# Nanobody substitutions against a nucleotidyltransferase domain-containing protein

The target is a nucleotidyltransferase domain-containing protein from Eubacteriales.

Target sequence: MIDIPSIYQERLLAVYEHFKALDLGEYEVYLFGSYAKREIKSTSDIDLLILLERPLTPKEAKMLRMDLREDYEEKIHYTYEVDVKIYNKARFYELASKLSFESEITKYMLPLKEAVCGE

Starting nanobody, numbered sequentially along the chain: QVQLQESGGGLVQPGGSLRLSCAASGRTDSIIDMSWFRQAPGKEREFVATAYWNSDATFYADSVQGRFTVSRDNAKNTVYLQMNSLKPEDTAVYYCAIKRQVTPYPSEKYWGQGTQVTVSS

Here is the predicted structure of the unmutated complex.
């Protein structure tokens, strides 16, 4: 588990366990934003990057974002969100090869499993 | 497509214990988790506990941590809630919920009809 206060560790673990139970085909999930930087405030979003061999449809992407948000909100009653960005993996790294949003988060992003389990 | 049946509610004195059960039937493949929620009169439904189906992870609301234990029996598609050191504020209708994966969508959620727990002297 990354070194953050236990209340935020619990939030991250809940998201990880829900995500681990899903079957999305070939994909990778990364943590970025304030959680990955360990600069968390009580209202901070949990920022997730999903890299797929192919993208989800817009409808599927919306359903996934809402499912993660609902699961989290139901369990912990917070006013913040689980924010999910979804890319085709090759396209993401193409964008990250230039000075960009993608290049910036690549500098510090963590695989979600590593952030939770140290694996 | 999923039916949930709670049982084990009743009247108990403060400090007492109860064990709730919830059995799932119908479409029970690809379970993500089973959870307990409760709703006291005049209050919103609130989370109590979750058991994940394919790991040993559990989560509890702060108000029940250390007093309640959630567990599961995958062979019976059943989740349990052991409630110890019960208090009047635990009085509520307790609901079971199940989440299952629906590919490609993340999940579907189903609710039971609830079982009453009353804690009073």
């Amino acid at each position: 588990m990354i070194d953050i206060p236990s209340i935020y560790q619990e939030r991250l673990l809940a998201v990880y366990e829900h995500f681990k139970a899903l079957d999305l085909g070939e994909y990778e999930v990364y943590l970025f934003g304030s959680y990955a930087k360990r600069e968390i405030k009580s209202t901070s979003d949990i920022d997730l990057l999903i890299l797929l061999e192919r993208p989800l449809t817009p409808k599927e992407a919306k359903m996934l974002r809402m499912d993660l948000r609902e699961d989290y909100e139901e369990k912990i009653h917070y006013t913040y969100e689980v924010d999910v960005k979804i890319y085709n993996k090759a396209r993401f790294y193409e964008l990250a090869s230039k000075l960009s949003f993608e290049s910036e988060i690549t500098k510090y992003m963590l695989p979600l499993k590593e952030a939770v389990c140290g694996e | 497509q999923v039916q949930l049946q709670e049982s084990g509610g009743g009247l108990v004195q403060p400090g007492g214990s109860l064990r709730l059960s919830c059995a799932a039937s119908g479409r029970t493949d690809s379970i993500i988790d089973m959870s307990w929620f409760r709703q006291a009169p005049g209050k919103e439904r609130e989370f109590v506990a979750t058991a994940y189906w394919n790991s040993d992870a559990t989560f509890y609301a702060d108000s029940v941590q250390g007093r309640f234990t959630v567990s599961r029996d995958n062979a019976k598609n059943t989740v349990y809630l052991q409630m110890n050191s019960l208090k009047p504020e635990d009085t509520a209708v307790y609901y079971c919920a199940i989440k299952r994966q629906v590919t490609p969508y993340p999940s579907e959620k189903y609710w039971g009809q609830g079982t009453q727990v009353t804690v009073s002297s």

All structures and binding outcomes here are computed predictions, with no experiment behind them.

## 1. Y52Q and S107N

The mutant combining Y52Q in CDR2 with S107N in CDR3 underperforms the starting design badly in silico. In the starting complex, Y52 lies against target E17 and hydrogen-bonds to target K75, while S107 hydrogen-bonds to target D67. Both replacements are polar, but glutamine lacks the ring and asparagine is bulkier than serine. No reliable pose emerges, and either substitution could be responsible.

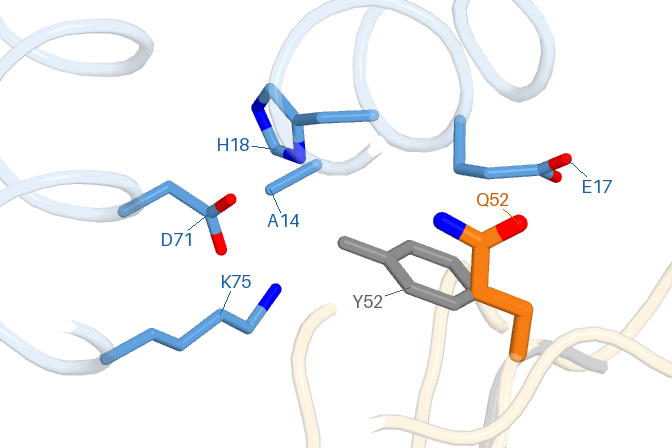
Y52Q near target E17 and K75, with the old side chain gray, the new one orange and target residues blue. These views use one predicted model apiece and draw its polar contacts as dashes; the text goes by what most predictions agree on, which may be fewer bonds.

## 2. Y52F

With Y52F alone, predicted affinity falls sharply. Phenylalanine keeps the ring that rests on target E17 but lacks the hydroxyl that reaches target K75, and the complex can no longer be placed with confidence. I infer that the hydroxyl helps anchor CDR2 between these two charged helical residues.

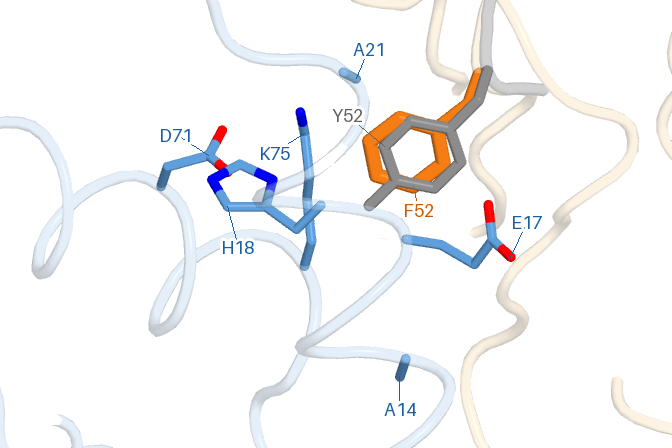
Y52F with target E17, H18 and K75.

## 3. Y52E and Y105N

Pairing Y52E with Y105N in CDR3 gives a mutant that ranks far lower. Glutamate could in principle pair with target K75, but it would also put negative charge beside target E17. Asparagine gives up the ring that Y105 sets against target M63. With the pose uncertain, the two effects cannot be separated, and the starting design remains the incumbent.

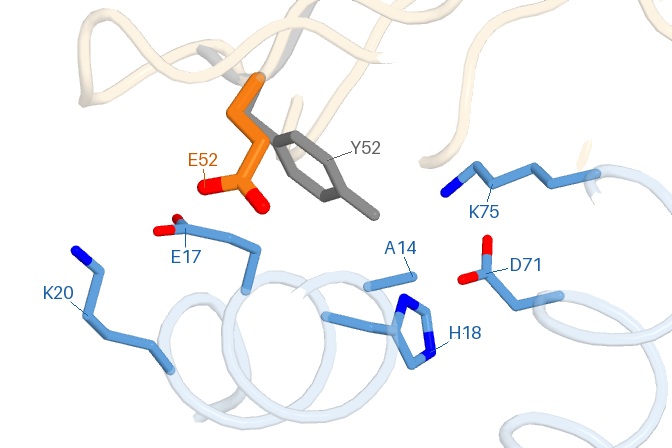
Y52E with target E17, K20 and K75.

## 4. P106S

P106S, in CDR3, outperforms the starting design in silico and becomes the incumbent. Proline sits against target M63, whereas serine only grazes M63 and D67, so its own contacts do not explain the gain. Serine may let the loop settle differently: neighboring Y105 now lies against target L56 and E60 and makes a backbone hydrogen bond with target L64.

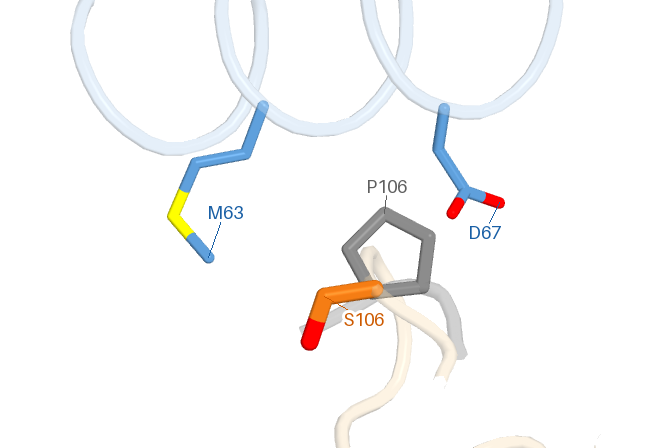
P106S beside target M63 and D67.

## 5. D33S and S106P

D33S in CDR1, together with the reversion S106P, sends predicted affinity steeply down. D33 forms a salt bridge with target K75, despite sitting near the like charge of target D71; serine makes no lasting contact. Proline returns to target M63, and the backbone hydrogen bond from S107 to target D67 disappears. Undoing the earlier gain probably costs something, and the lost salt bridge may add to it.

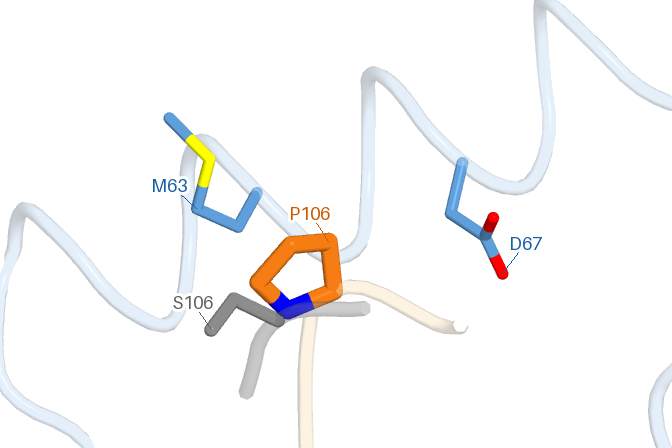
S106P beside target M63 and D67.

## 6. T50D and Q101H

The mutant with T50D in CDR2 and Q101H in CDR3 ranks lower than the incumbent. Aspartate keeps threonine's packing on target K75 and adds a salt bridge. Histidine settles against target L22, where glutamine only brushed D23, and Y52 gains a hydrogen bond to target D71. These contacts do not account for the decline, although stripping water from a new carboxylate can cost more than its salt bridge repays.

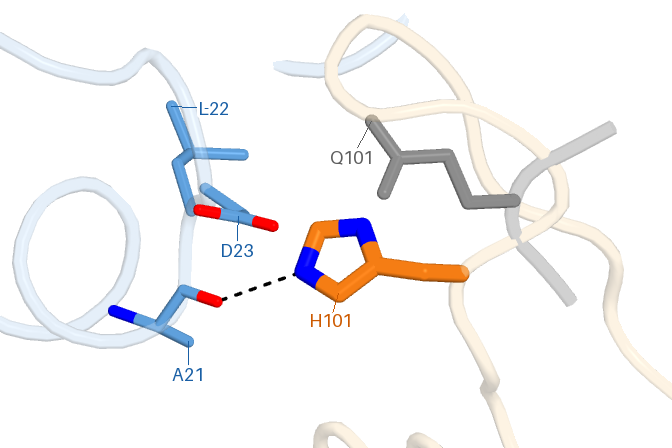
Q101H near target A21, L22 and D23.

## 7. S55R and Y105N

Predicted affinity drops heavily with S55R in CDR2 and Y105N in CDR3. In the incumbent, S55 has no persistent partner, while Y105 rests on target L56 and E60 and bonds to L64 through the backbone. Arginine adds considerable bulk, asparagine removes a broad packing surface, and no dependable pose results. Y105N now figures in two large losses, but never by itself.

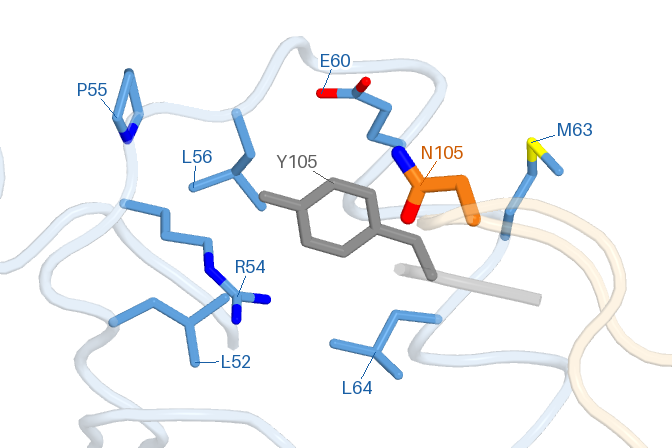
Y105N among target L56, E60, M63 and L64.

## 8. S55T and Q101R

S55T with Q101R ranks higher, and this mutant takes over as the incumbent. Threonine hydrogen-bonds to target E17 and packs against it, where serine had no stable contact. Arginine replaces glutamine's glancing touch on target D23 by lying along L22 and D23 and hydrogen-bonding to the backbone of A21. Its long, cationic side chain plausibly suits the exposed carbonyls where this helix gives way to a loop.

Elsewhere, binder P104 engages target D23 and F59 reaches target E10, while framework F47 loses contact with target E74. This comparison cannot divide the credit between the substitutions.

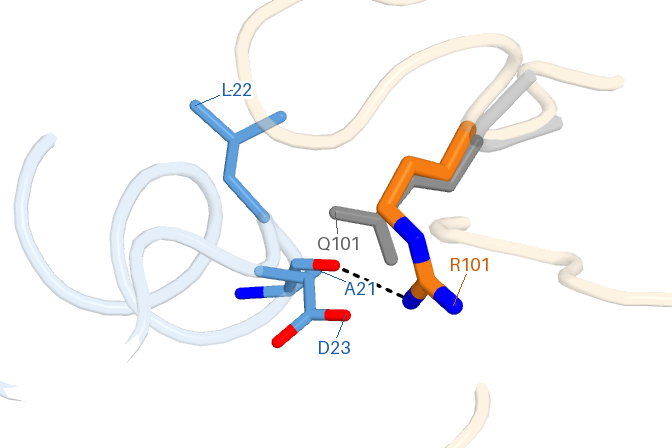
Q101R with target A21, L22 and D23.

## 9. T50Q and K109D

In silico, the mutant carrying T50Q and K109D underperforms by a wide margin. T50 sits against target K75, where a longer glutamine may be crowded. K109, in CDR3, forms a salt bridge with target E74, which aspartate would turn into a repulsion. The charge reversal is a natural suspect, but there is no trustworthy pose, and neither substitution appears alone.

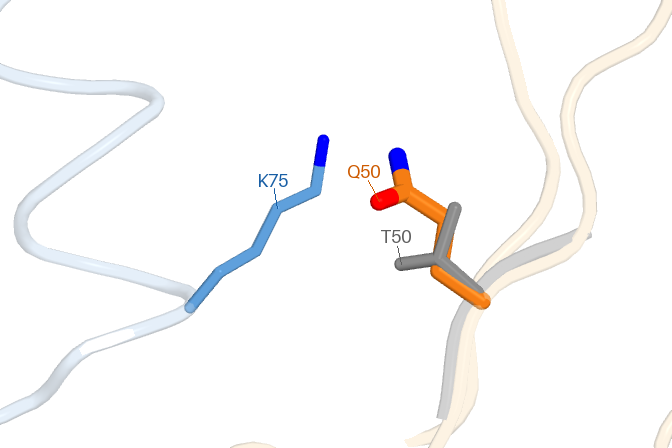
T50Q beside target K75.

## 10. F59L and P104N

Predicted affinity rises with F59L in CDR2 and P104N in CDR3, and both are carried forward in the new incumbent. Leucine keeps phenylalanine's packing on target E10 and K75 but lets go of I76. Asparagine stays against target D23 and hydrogen-bonds to its backbone, replacing the bond made through proline's main chain. Binder K99 also comes to rest on target H18. A less bulky residue at 59 or a freer loop at 104 could improve the fit.

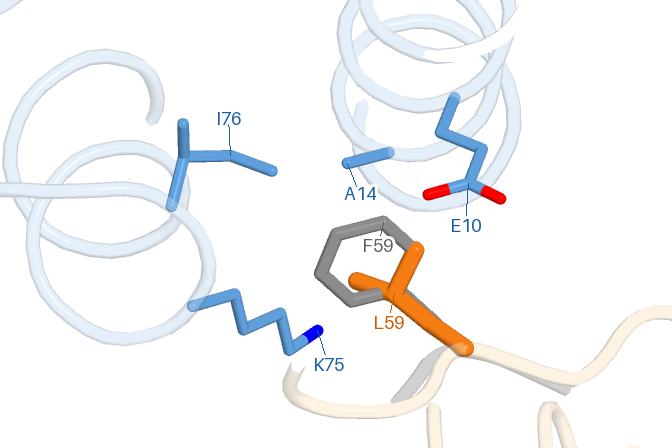
F59L with target E10, A14, K75 and I76.

## 11. I32W and R101G

I32W in CDR1 plus R101G ranks far below the incumbent. I32 fits against target H18 and A21, and R101 covers the adjoining stretch from A21 to D23. Tryptophan may be too large for the first site, while glycine removes the whole side chain from the second. The binding mode becomes uncertain, so neither explanation can be checked.

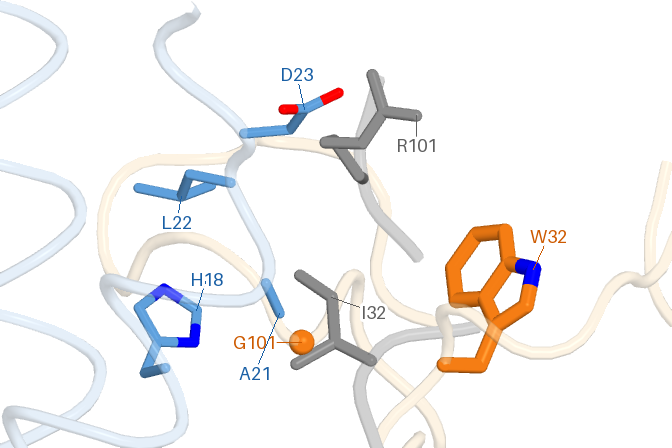
R101G and I32W near target H18, A21, L22 and D23.

## 12. I32F and D33E

The neighboring substitutions I32F and D33E lower predicted affinity greatly. Phenylalanine still meets target H18 and A21, and glutamate keeps both the salt bridge to target K75 and the proximity to D71. The visible losses lie elsewhere: T55 stops packing on target E17, and K99 on target H18. The larger side chains may hold the binder slightly off the helix.

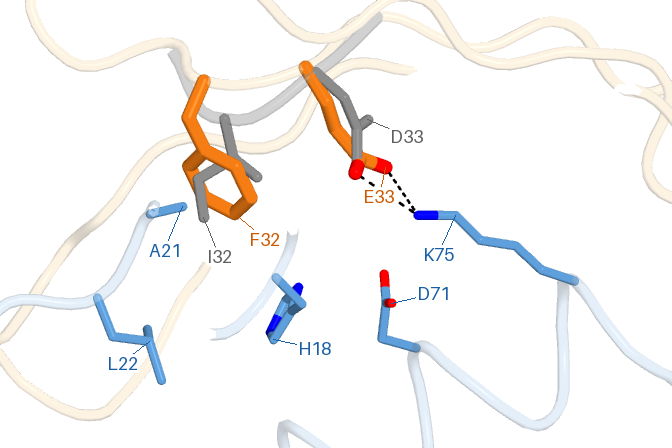
I32F and D33E with target H18, A21, D71 and K75.

## 13. I32M and R101W

Combining I32M with R101W leaves the mutant well behind the incumbent in silico. Methionine retains target H18 but loses A21. Tryptophan spreads over target H18, A21 and L22, giving up arginine's backbone hydrogen bond and its contact with D23. K99 leaves target H18, while T55 picks up target K20. The new aromatic packing apparently does not make up for what is displaced.

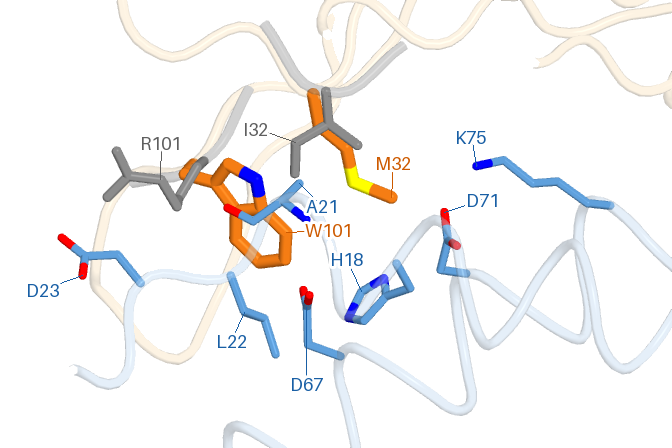
R101W and I32M with target H18, A21, L22 and D23.

## 14. T55S

The reversion T55S ranks about level with the incumbent, which keeps its threonine. Serine preserves the hydrogen bond to target E17 and loses only the packing, so the methyl group seems dispensable. That points to Q101R as the likelier source of the gain in mutant 8, though the background has since changed.

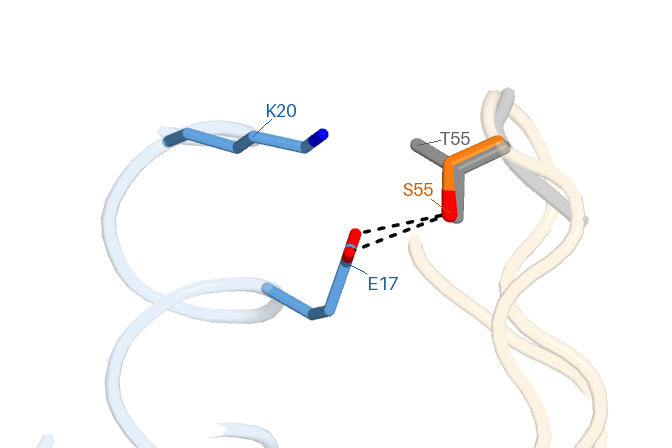
T55S near target E17 and K20.

## 15. Y105R and S106I

With Y105R and S106I, both in CDR3, predicted affinity falls a long way. Y105 hydrogen-bonds to target E60 and lies across E60, M63 and L64; arginine merely skims target L56 and L64, without pairing with E60. Isoleucine loses even serine's light contacts with target L22, M63 and D67. Further off, I32 leaves target H18, Y52 loses its bond to target K75, and N104 its bond to target D23. Disturbing this loop appears to loosen the whole interface.

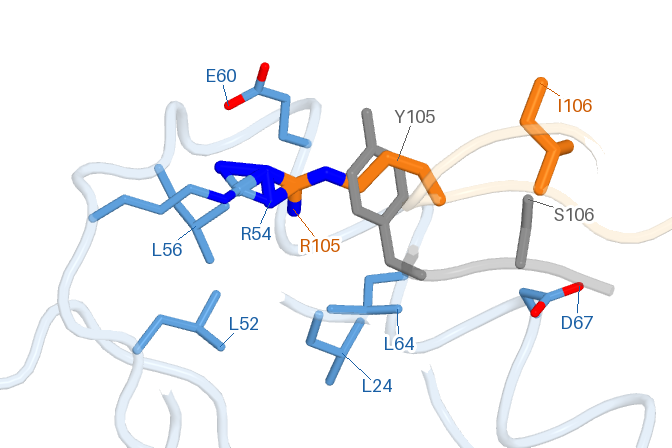
Y105R and S106I near target L56, E60, L64 and D67.

## 16. S107D

S107D alone underperforms markedly in silico. Serine hydrogen-bonds to target D67 through both side chain and backbone, whereas aspartate hardly reaches it, probably because the carboxylates repel. The binder shifts: I32 comes off target H18 and A21, and Y52 loses target K75. New contacts from Y52, R101 and Y105 to target A21, D23 and L56, respectively, do not compensate.

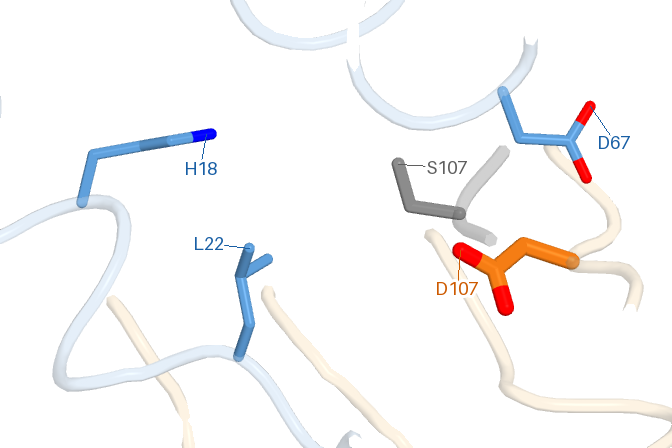
S107D with target H18, L22 and D67.

## The resulting design

The best design is mutant 10, which carries S55T, F59L, Q101R, P104N and P106S. It ranks far higher than the starting nanobody, and its interface is predicted with confidence.

Final sequence: QVQLQESGGGLVQPGGSLRLSCAASGRTDSIIDMSWFRQAPGKEREFVATAYWNTDATLYADSVQGRFTVSRDNAKNTVYLQMNSLKPEDTAVYYCAIKRRVTNYSSEKYWGQGTQVTVSS

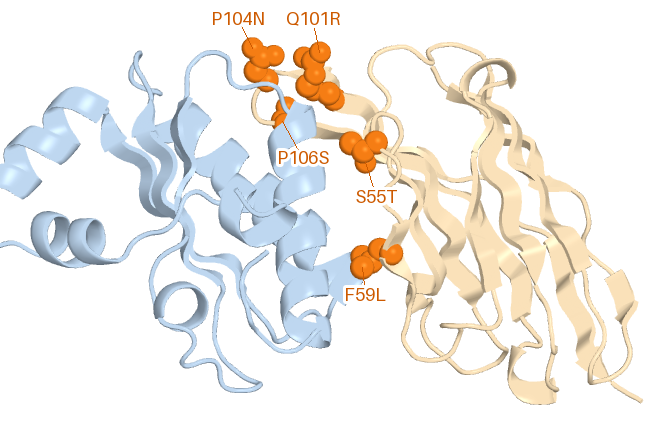
The final complex, with the target pale blue, the binder pale orange and the side chains that differ from the start as orange spheres.

## What the target wants from a binder

The predictions favor a binder that surrounds target K75 and complements the acidic helical surface nearby. The clearest preferences, each supported by a single substitution, are tyrosine at binder position 52, bridging target E17 and K75, and serine at 107, donating hydrogen bonds to target D67. Binder D33 pairs with K75, K99 with target D71 and E74, and K109 with E74. Framework F37 and F47 pack on E74 and K75, respectively, and T50 also rests on K75.

In CDR3, the models prefer serine to proline at 106. With less certainty, because the substitutions come in pairs, they favor arginine at 101 and asparagine at 104 along target A21 to D23, and tyrosine at 105 across target E60, M63 and L64. Outside that loop, compact hydrophobic side chains appear to suit positions 32 and 59, and either serine or threonine serves at 55.

The predictions argue against removing the Y52 hydroxyl or placing an acid opposite target D67. More tentatively, they discourage an acid opposite target E74, extra bulk at 32 and 33, and replacement of Y105. Added contacts alone are a poor guide, since the mutant with an extra salt bridge to K75 still ranks lower.